User: The target is an ArsR/SmtB family metalloregulator transcription factor from Rhizobiaceae.

Target sequence: MRDDPGSVFNEPALFLQALANGRRLHVLTLLNQAEWDVTSLAAAVGLSQSALSQHLAKLKAAGLVTIRREAQTIWYRCNSKAVNDILMLLALKFHVPADTSEAA

Starting nanobody, numbered sequentially along the chain: QVQLVESGGGLVQAGGSLRLSCAASGSTSGIDLMGWYRQAPGKQRDFLAVIDTSGSTIYADSVKGRFTISRDNAKNTAYLQMNSLKVEDTAVYYCAAFELLRIGLSYWGQGTQVTVSS

Folding the sequences together gives this model.
């Protein structure tokens, strides 16, 4: 059987696709630091709950977030070291010096 | 508003060691990463190491095994232990701090001189 020569890259590509969105990077940064419920997380990133749920579904499909049910609340978390390492590398590359940011 | 103050620089013979400290003050609750860079005359500022609040680290290959970054979260202080120093390690060493939650804002200290003599 002739194999698809690109198949070894499918999982890495899906991983990167899940991160390739500014809102999802923000969500992952928060979830890497603590558990969040949908209501609090939506407020923190400035999204409606429905918009956040669409992003969380993409992250869950990529295996980047886990859930824990407690009573009526679902708590989301990201414990991925790979995500943490990429977020650190992105900060090192794309940081904005505070003296160049909009000042009051 | 975050201020970073480096200390511990100076003159040291090749093969020696120095420990740099960086104390952060001001609105430090948003600081996620603390790190160290260096700049030799006429060269670009080079990344050395960074550490997050959980103790996860990234090192530049050039210093891996010789330099160790650590952090005391209660004191808002990062440290750089530099061992087996070489003349090419001569540079101004800068502390940096990063606020990932605020679009990756970075804060920089004024730098401390490290001079390694043969």
């Amino acid at each position: 059987m002739r194999d698809d020569p690109g198949s070894v890259f499918n999982e890495p590509a899906l991983f990167l696709q899940a991160l390739a969105n500014g809102r999802r990077l923000h969500v992952l940064t928060l979830l890497n630091q603590a558990e969040w419920d949908v209501t609090s997380l939506a407020a923190a990133v400035g999204l409606s709950q429905s918009a956040l749920s669409q992003h969380l579904a993409k992250l869950k499909a990529a295996g980047l977030v886990t859930i824990r049910r407690e009573a009526q609340t679902i708590w989301y978390r990201c414990n991925s070291k790979a995500v943490n390492d990429i977020l650190m590398l992105l900060a090192l590359k794309f940081h904005v010096p505070a003296d160049t940011s909009e000042a009051a | 508003q975050v201020q970073l103050v480096e200390s511990g620089g100076g003159l040291v013979q090749a093969g020696g060691s120095l420990r740099l400290s960086c104390a952060a003050s001001g609105s430090t609750s948003g600081i996620d990463l603390m790190g160290w860079y260096r700049q030799a005359p006429g060269k670009q500022r080079d990344f050395l190491a960074v550490i997050d609040t959980s103790g996860s680290t990234i090192y530049a290959d050039s210093v891996k095994g010789r330099f160790t970054i650590s952090r005391d979260n209660a004191k808002n202080t990062a440290y750089l232990q530099m061992n087996s120093l070489k003349v090419e390690d001569t540079a101004v060493y800068y502390c940096a701090a990063f606020e990932l939650l605020r679009i990756g804002l970075s804060y920089w200290g004024q730098g401390t001189q490290v001079t390694v003599s043969s």

Advisor: All structures and binding outcomes here are computed predictions, and none has been checked by experiment.

User: What does Asp32 to Tyr do in the binder's CDR1?

Advisor: The candidate is more likely to bind, by the model, and becomes the parent sequence. The starting design has no reliable pose, whereas Tyr32 rests against the target's Gln33 and hydrogen bonds to its Asn84. A ring with a hydroxyl can offer both packing and polar contact, which may help settle the binder.

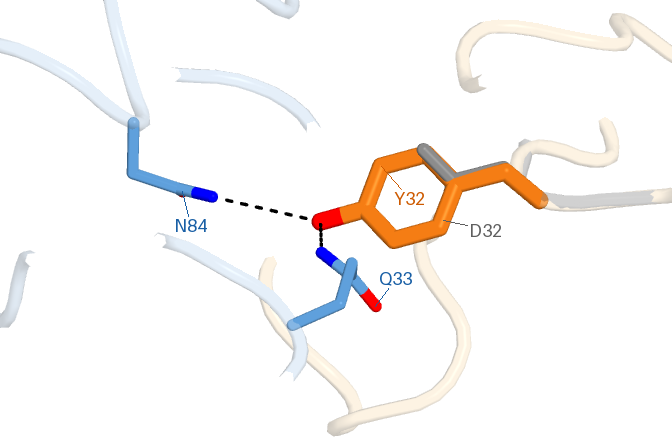
Asp32 to Tyr beside target Gln33 and Asn84, with the old side chain gray, the new one orange and target residues blue. Here and below, any dashes link polar atoms that lie close in one sampled model; some don't hold up in repeat predictions, and the text doesn't count them.

User: And Leu105 to Val, in CDR3?

Advisor: Binding becomes less likely in the model, so leucine stays. Leu105 lies against the target's Val96 and Ala98, but with valine the pose is uncertain. The shorter side chain may not reach this nonpolar stretch of loop.

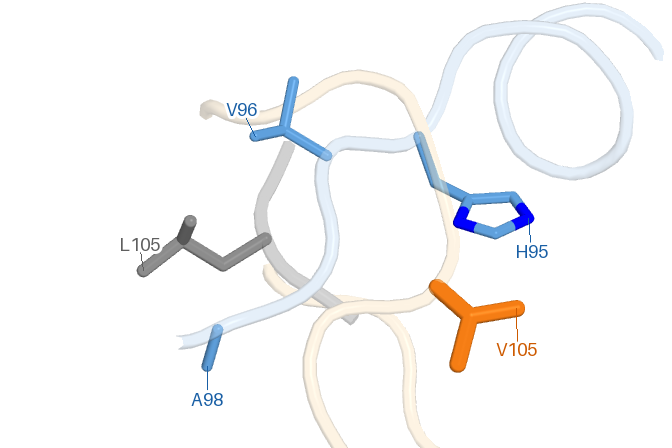
Leu105 to Val, overlaid on the parent's pose, near target His95, Val96 and Ala98.

User: What about Arg102 to Leu in the same loop?

Advisor: The model rates this candidate more likely to bind, and it is the new parent sequence. Arginine only grazes the target's His26, while leucine packs against Gly22 and His26. Binder Tyr32 also gains contact with target Ala91, and binder Leu33 with target Leu92. Removing a positive charge near the target's Arg23 may contribute.

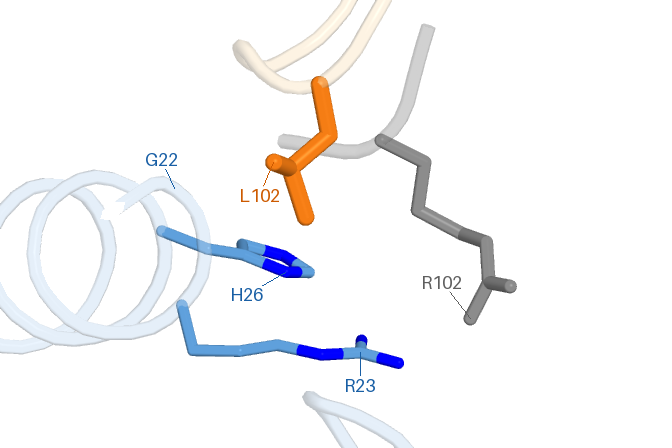
Arg102 to Leu near target Gly22, Arg23 and His26, with the old binder overlaid on the new pose.

User: How does Leu105 to Glu fare?

Advisor: It is far less likely to bind, by the model, and is dropped. Leucine's packing on target Val96 and Ala98 gives way to no dependable pose. A carboxylate probably suits that nonpolar surface poorly, especially with the target's Asp99 nearby.

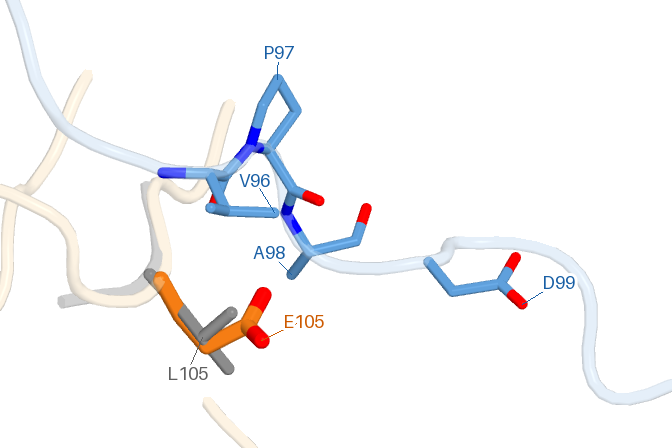
Leu105 to Glu, overlaid on the parent's pose, near target Val96, Pro97, Ala98 and Asp99.

User: Suppose Tyr32 to Asn comes with Leu101 to Tyr?

Advisor: The pair makes predicted binding less likely, and the parent sequence stands. Tyr32 packs on target Thr29 and Ala91, whereas asparagine just brushes Gln33. Binder position 101 trades the target's Leu90 and Ala91 for Thr29, and binder Leu33 loses target Leu92. Lost nonpolar packing is a plausible cause, but either substitution could be responsible.

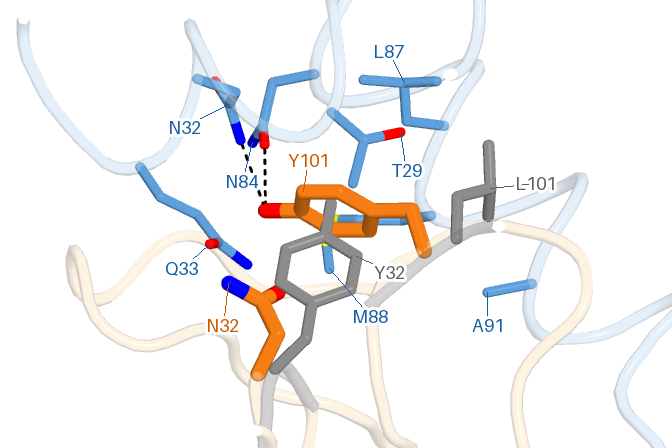
Tyr32 to Asn and Leu101 to Tyr near target Thr29, Gln33 and Ala91, with the old binder overlaid on the new pose.

User: And Thr57 to Ala, in CDR2, with Leu101 to Ser?

Advisor: This candidate is less likely to bind, by the model, and is set aside. Threonine and alanine both only skim the target's Met88. Ser101 makes no lasting contact where leucine meets target Leu90 and Ala91, and binder Leu33 again loses Leu92. The contacts change more at 101, though that does not isolate the cause.

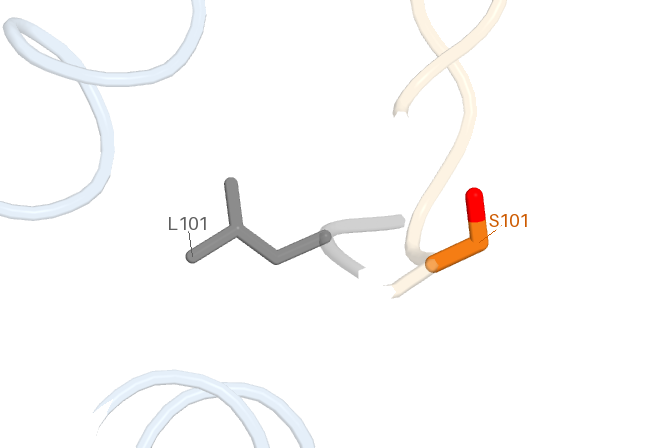
Leu101 to Ser, with the old binder overlaid on the new pose and no target residue close enough to draw.

User: What happens with Ser54 to Gly?

Advisor: The predicted likelihood of binding hardly moves, so serine remains. This CDR2 residue lightly touches the target's Asn32 and Gln33, and glycine keeps a faint contact with Gln33. There seems to be little to lose.

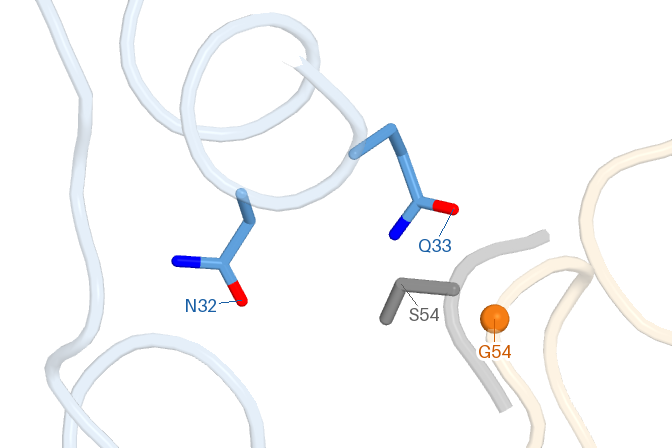
Ser54 to Gly beside target Asn32 and Gln33.

User: What does Phe98 to Tyr do in CDR3?

Advisor: By the model, it leaves the binder less likely to bind, and is not kept. Phenylalanine packs on target Leu92 and His95, tyrosine on His95 alone. Binder Leu100 gains target Leu30, but binder Leu33 loses Leu92. The added hydroxyl may be awkward in these largely nonpolar surroundings.

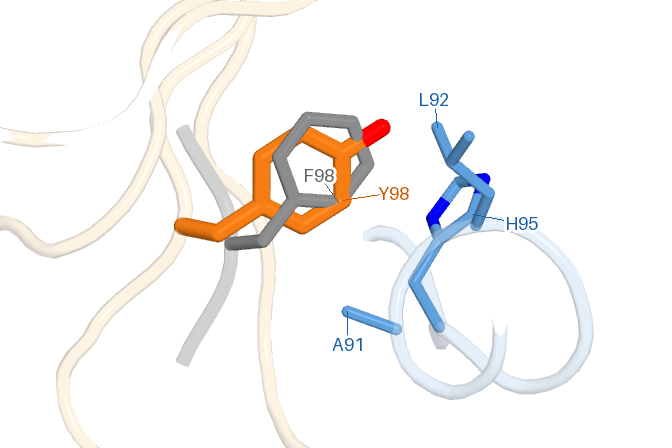
Phe98 to Tyr near target Ala91, Leu92 and His95.

User: And Ser106 to Thr?

Advisor: The model finds binding less likely, so serine stays. Both residues pack on the target's His95 and form backbone-to-backbone hydrogen bonds with its Val96 and Ala98. Only serine also hydrogen bonds to His95, and with threonine binder Leu33 loses target Leu92. The extra methyl may turn the hydroxyl away from its partner.

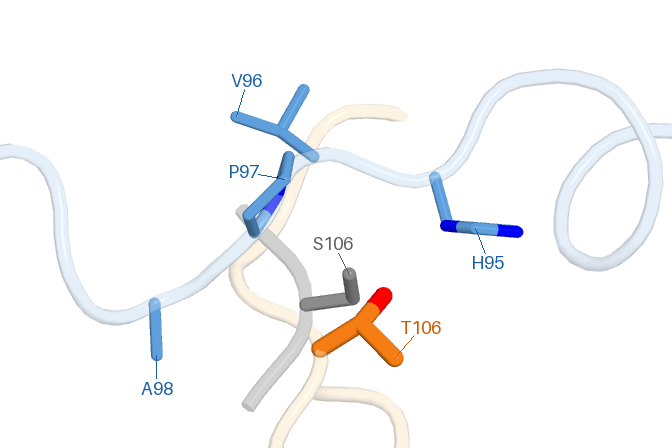
Ser106 to Thr alongside target His95, Val96, Pro97 and Ala98.

User: How about Asp52 to Ser together with Leu101 to Arg?

Advisor: The candidate is about as likely to bind, by the model, and the parent sequence is retained. Binder position 52 exchanges a hydrogen bond to target Asn84 for packing on Met88, while Arg101 loses leucine's hold on target Leu90 and Ala91. Binder Tyr32 now bonds to Asn84, and both it and binder Ser56 pack on Met88. These gains may offset the losses, so Leu101's packing does not look indispensable.

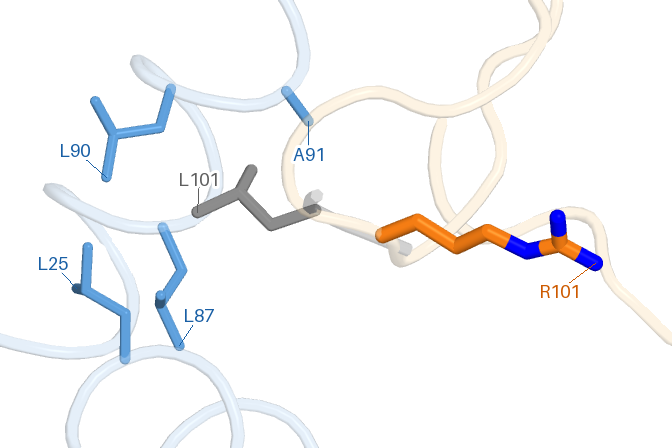
Leu101 to Arg near target Leu25, Leu87, Leu90 and Ala91.

User: What of Tyr32 to Thr with Ile58 to Val?

Advisor: Predicted binding is far less likely, and both are discarded. In the parent sequence, Tyr32 covers target Thr29 and Ala91, and Ile58 in CDR2 covers target Met88 and Leu89. The candidate has no trustworthy pose. Shrinking both side chains may remove too much packing at once.

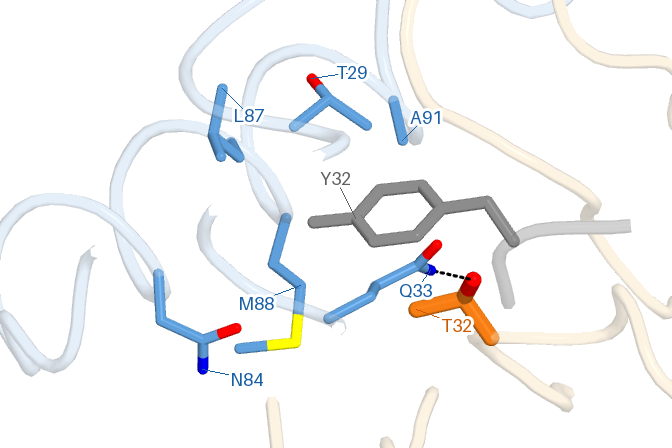
Tyr32 to Thr near target Thr29, Gln33, Met88 and Ala91.

User: And Tyr107 to Trp, at the end of CDR3?

Advisor: The model sees binding as neither more nor less likely, and tyrosine is kept. Either ring rests on the target's Ala98, and the larger one finds no further partner.

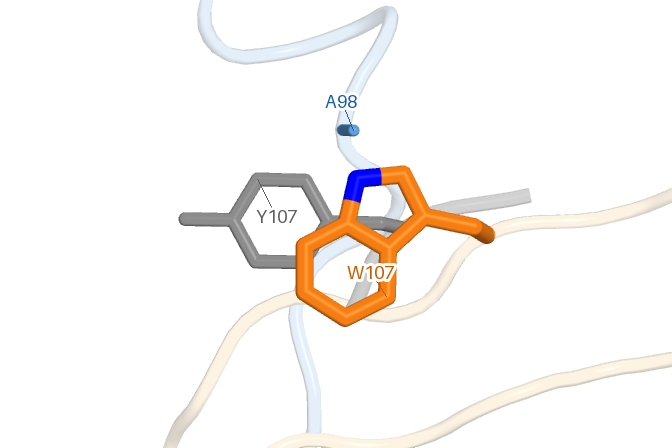
Tyr107 to Trp beside target Ala98.

User: What comes of Tyr32 to Val with Gly104 to Leu?

Advisor: Together they are less likely to bind, by the model, and neither is adopted. Val32 packs on target Gln33 in place of Thr29 and Ala91, and binder Leu33 loses target Leu92. Leu104 keeps glycine's backbone hydrogen bond with target Val96 and adds packing on Phe94 and His95. Losing the tyrosine could be masking a benefit at 104, but the pair cannot show that.

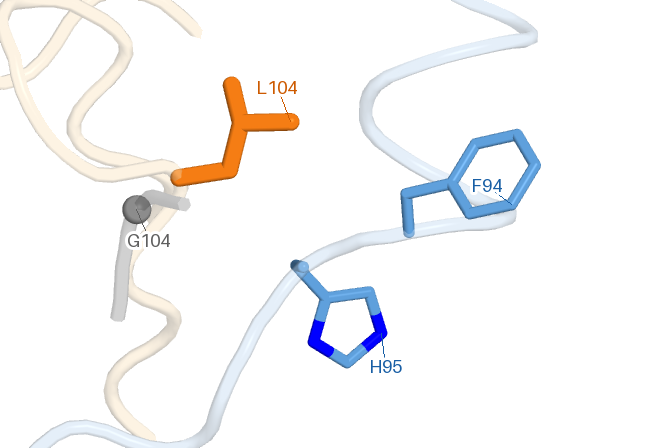
Gly104 to Leu near target Phe94 and His95.

User: And Ile58 to Lys with Gly104 to Trp?

Advisor: This candidate is far more likely to bind, by the model, and takes over as the parent sequence. Trp104 retains the backbone bond with target Val96 and packs against Leu25, Leu87, Leu90, Ala91 and His95. Binder position 58 moves from target Met88 and Leu89 to Leu92.

Elsewhere, binder Tyr32 gains a hydrogen bond to the backbone of target Met88, and binder Asp52 packs on target Gln33. Binder Leu33 and Leu105 lose target Leu92 and Val96, respectively. A broad indole filling a hydrophobic hollow is an appealing explanation, although neither substitution appears alone.

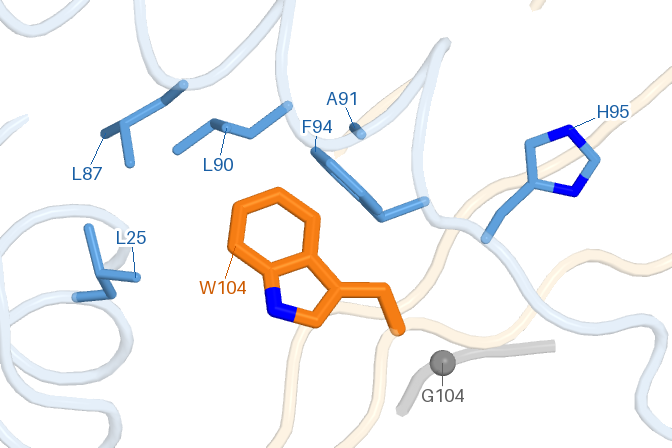
Gly104 to Trp among target Leu25, Leu87, Leu90, Ala91, Phe94 and His95.

User: What about Ser54 to Thr with Ser56 to Asn?

Advisor: The model considers binding more likely, and both join the parent sequence. The serines make only glancing contacts, 54 with target Gln33 and 56 with target Asn84 and Met88. Now Thr54 packs on Gln33 and Asn56 on Asn84. Slightly larger polar side chains seem to fit this polar edge more closely, though their separate shares are unknown.

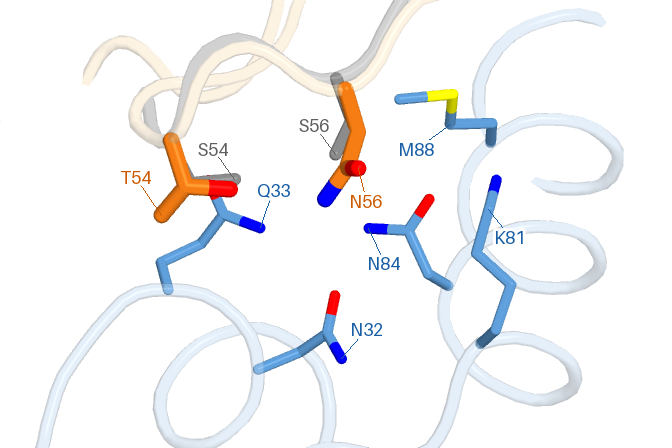
Ser54 to Thr and Ser56 to Asn near target Asn32, Gln33, Lys81, Asn84 and Met88.

User: How does Phe98 to Leu compare?

Advisor: It is roughly as likely to bind, by the model, so phenylalanine stays. Leucine keeps the contact with target His95 and swaps Leu92 for Ala91. Alongside the tyrosine result, this suggests that nonpolar character matters more here than a ring.

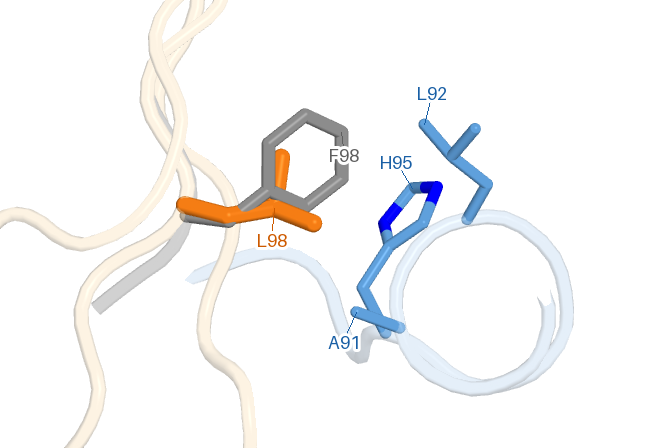
Phe98 to Leu near target Ala91, Leu92 and His95.

User: And Leu33 to His, in CDR1?

Advisor: The model makes this candidate far less likely to bind, and leucine remains. Both side chains pack on the target's Met88, and binder Val50 even gains contact with it, so the contacts do not explain the drop. A polar imidazole may be costly to bury there.

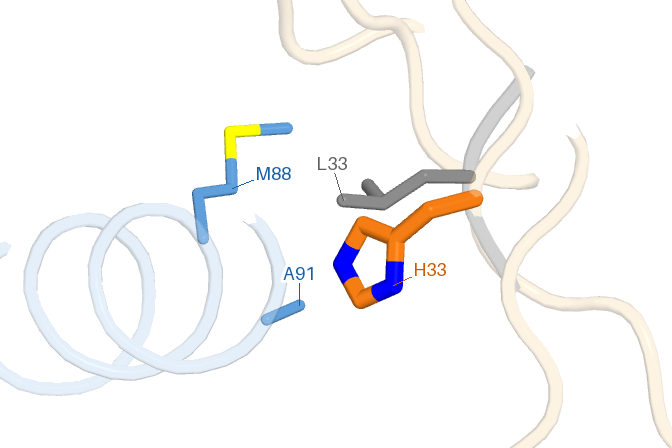
Leu33 to His near target Met88 and Ala91.

User: What does Tyr32 to Ile with Leu101 to Tyr give?

Advisor: It gives a candidate that is less likely to bind, by the model, and the parent sequence is unchanged. Ile32 keeps target Gln33 but loses Thr29 and the hydrogen bond to Met88's backbone. Tyr101 has no stable contact, whereas Leu101's backbone bonds to target His26. Binder Trp104 gains target Thr29 but loses Leu90, and binder Val50 loses target Leu92. Either substitution could account for the decline.

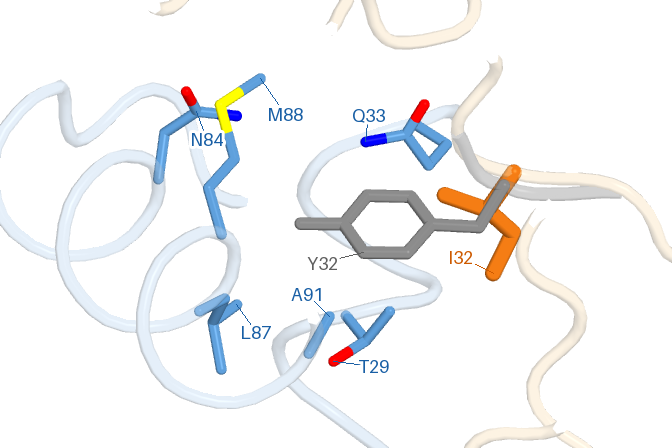
Tyr32 to Ile near target Thr29, Gln33, Met88 and Ala91.

User: Which design comes out best, and what does this target want?

Advisor: The best carries Asp32 to Tyr, Ser54 to Thr, Ser56 to Asn, Ile58 to Lys, Arg102 to Leu and Gly104 to Trp. It has a confidently predicted interface and is far more likely to bind than the start, by the model.

Final sequence: QVQLVESGGGLVQAGGSLRLSCAASGSTSGIYLMGWYRQAPGKQRDFLAVIDTTGNTKYADSVKGRFTISRDNAKNTAYLQMNSLKVEDTAVYYCAAFELLLIWLSYWGQGTQVTVSS

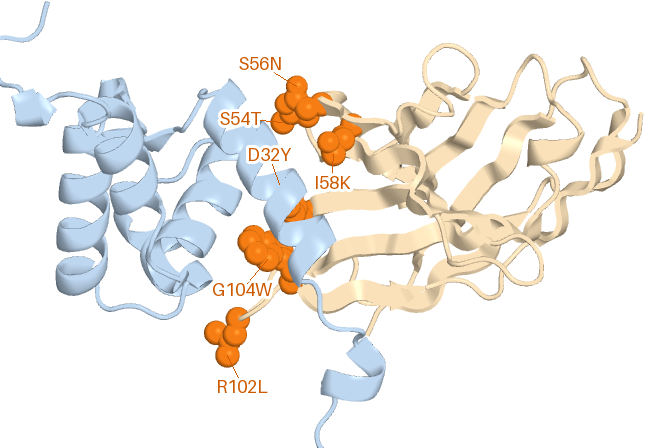
The final complex, with the target pale blue, the binder pale orange and side chains that differ from the start as orange spheres.

The predictions favor nonpolar cover for the target's helical surface from Met88 to Leu92 and for nearby His95. The binder supplies it through Trp104, Leu33 and phenylalanine or leucine at 98, supported by Phe47, Val50 and Lys58. Binder Leu100 covers target His26, Thr29 and Leu30. Leucine is preferred to arginine at 102, though it makes no steady contact in the final pose.

Along the target's His95 to Ala98 loop, the model favors backbone pairing through binder positions 104 and 106, with leucine at 105, a small serine at 106 and an aromatic ring at 107. Around the target's Gln33 and Asn84, it favors polar partners such as binder Asp52, Thr53, Thr54 and Asn56, along with Tyr32, which both packs and hydrogen bonds.

The predictions argue against histidine at binder position 33, tyrosine at 98, valine or glutamate at 105, and threonine at 106. Every candidate that replaces Tyr32 also fares worse, although each carries a second substitution.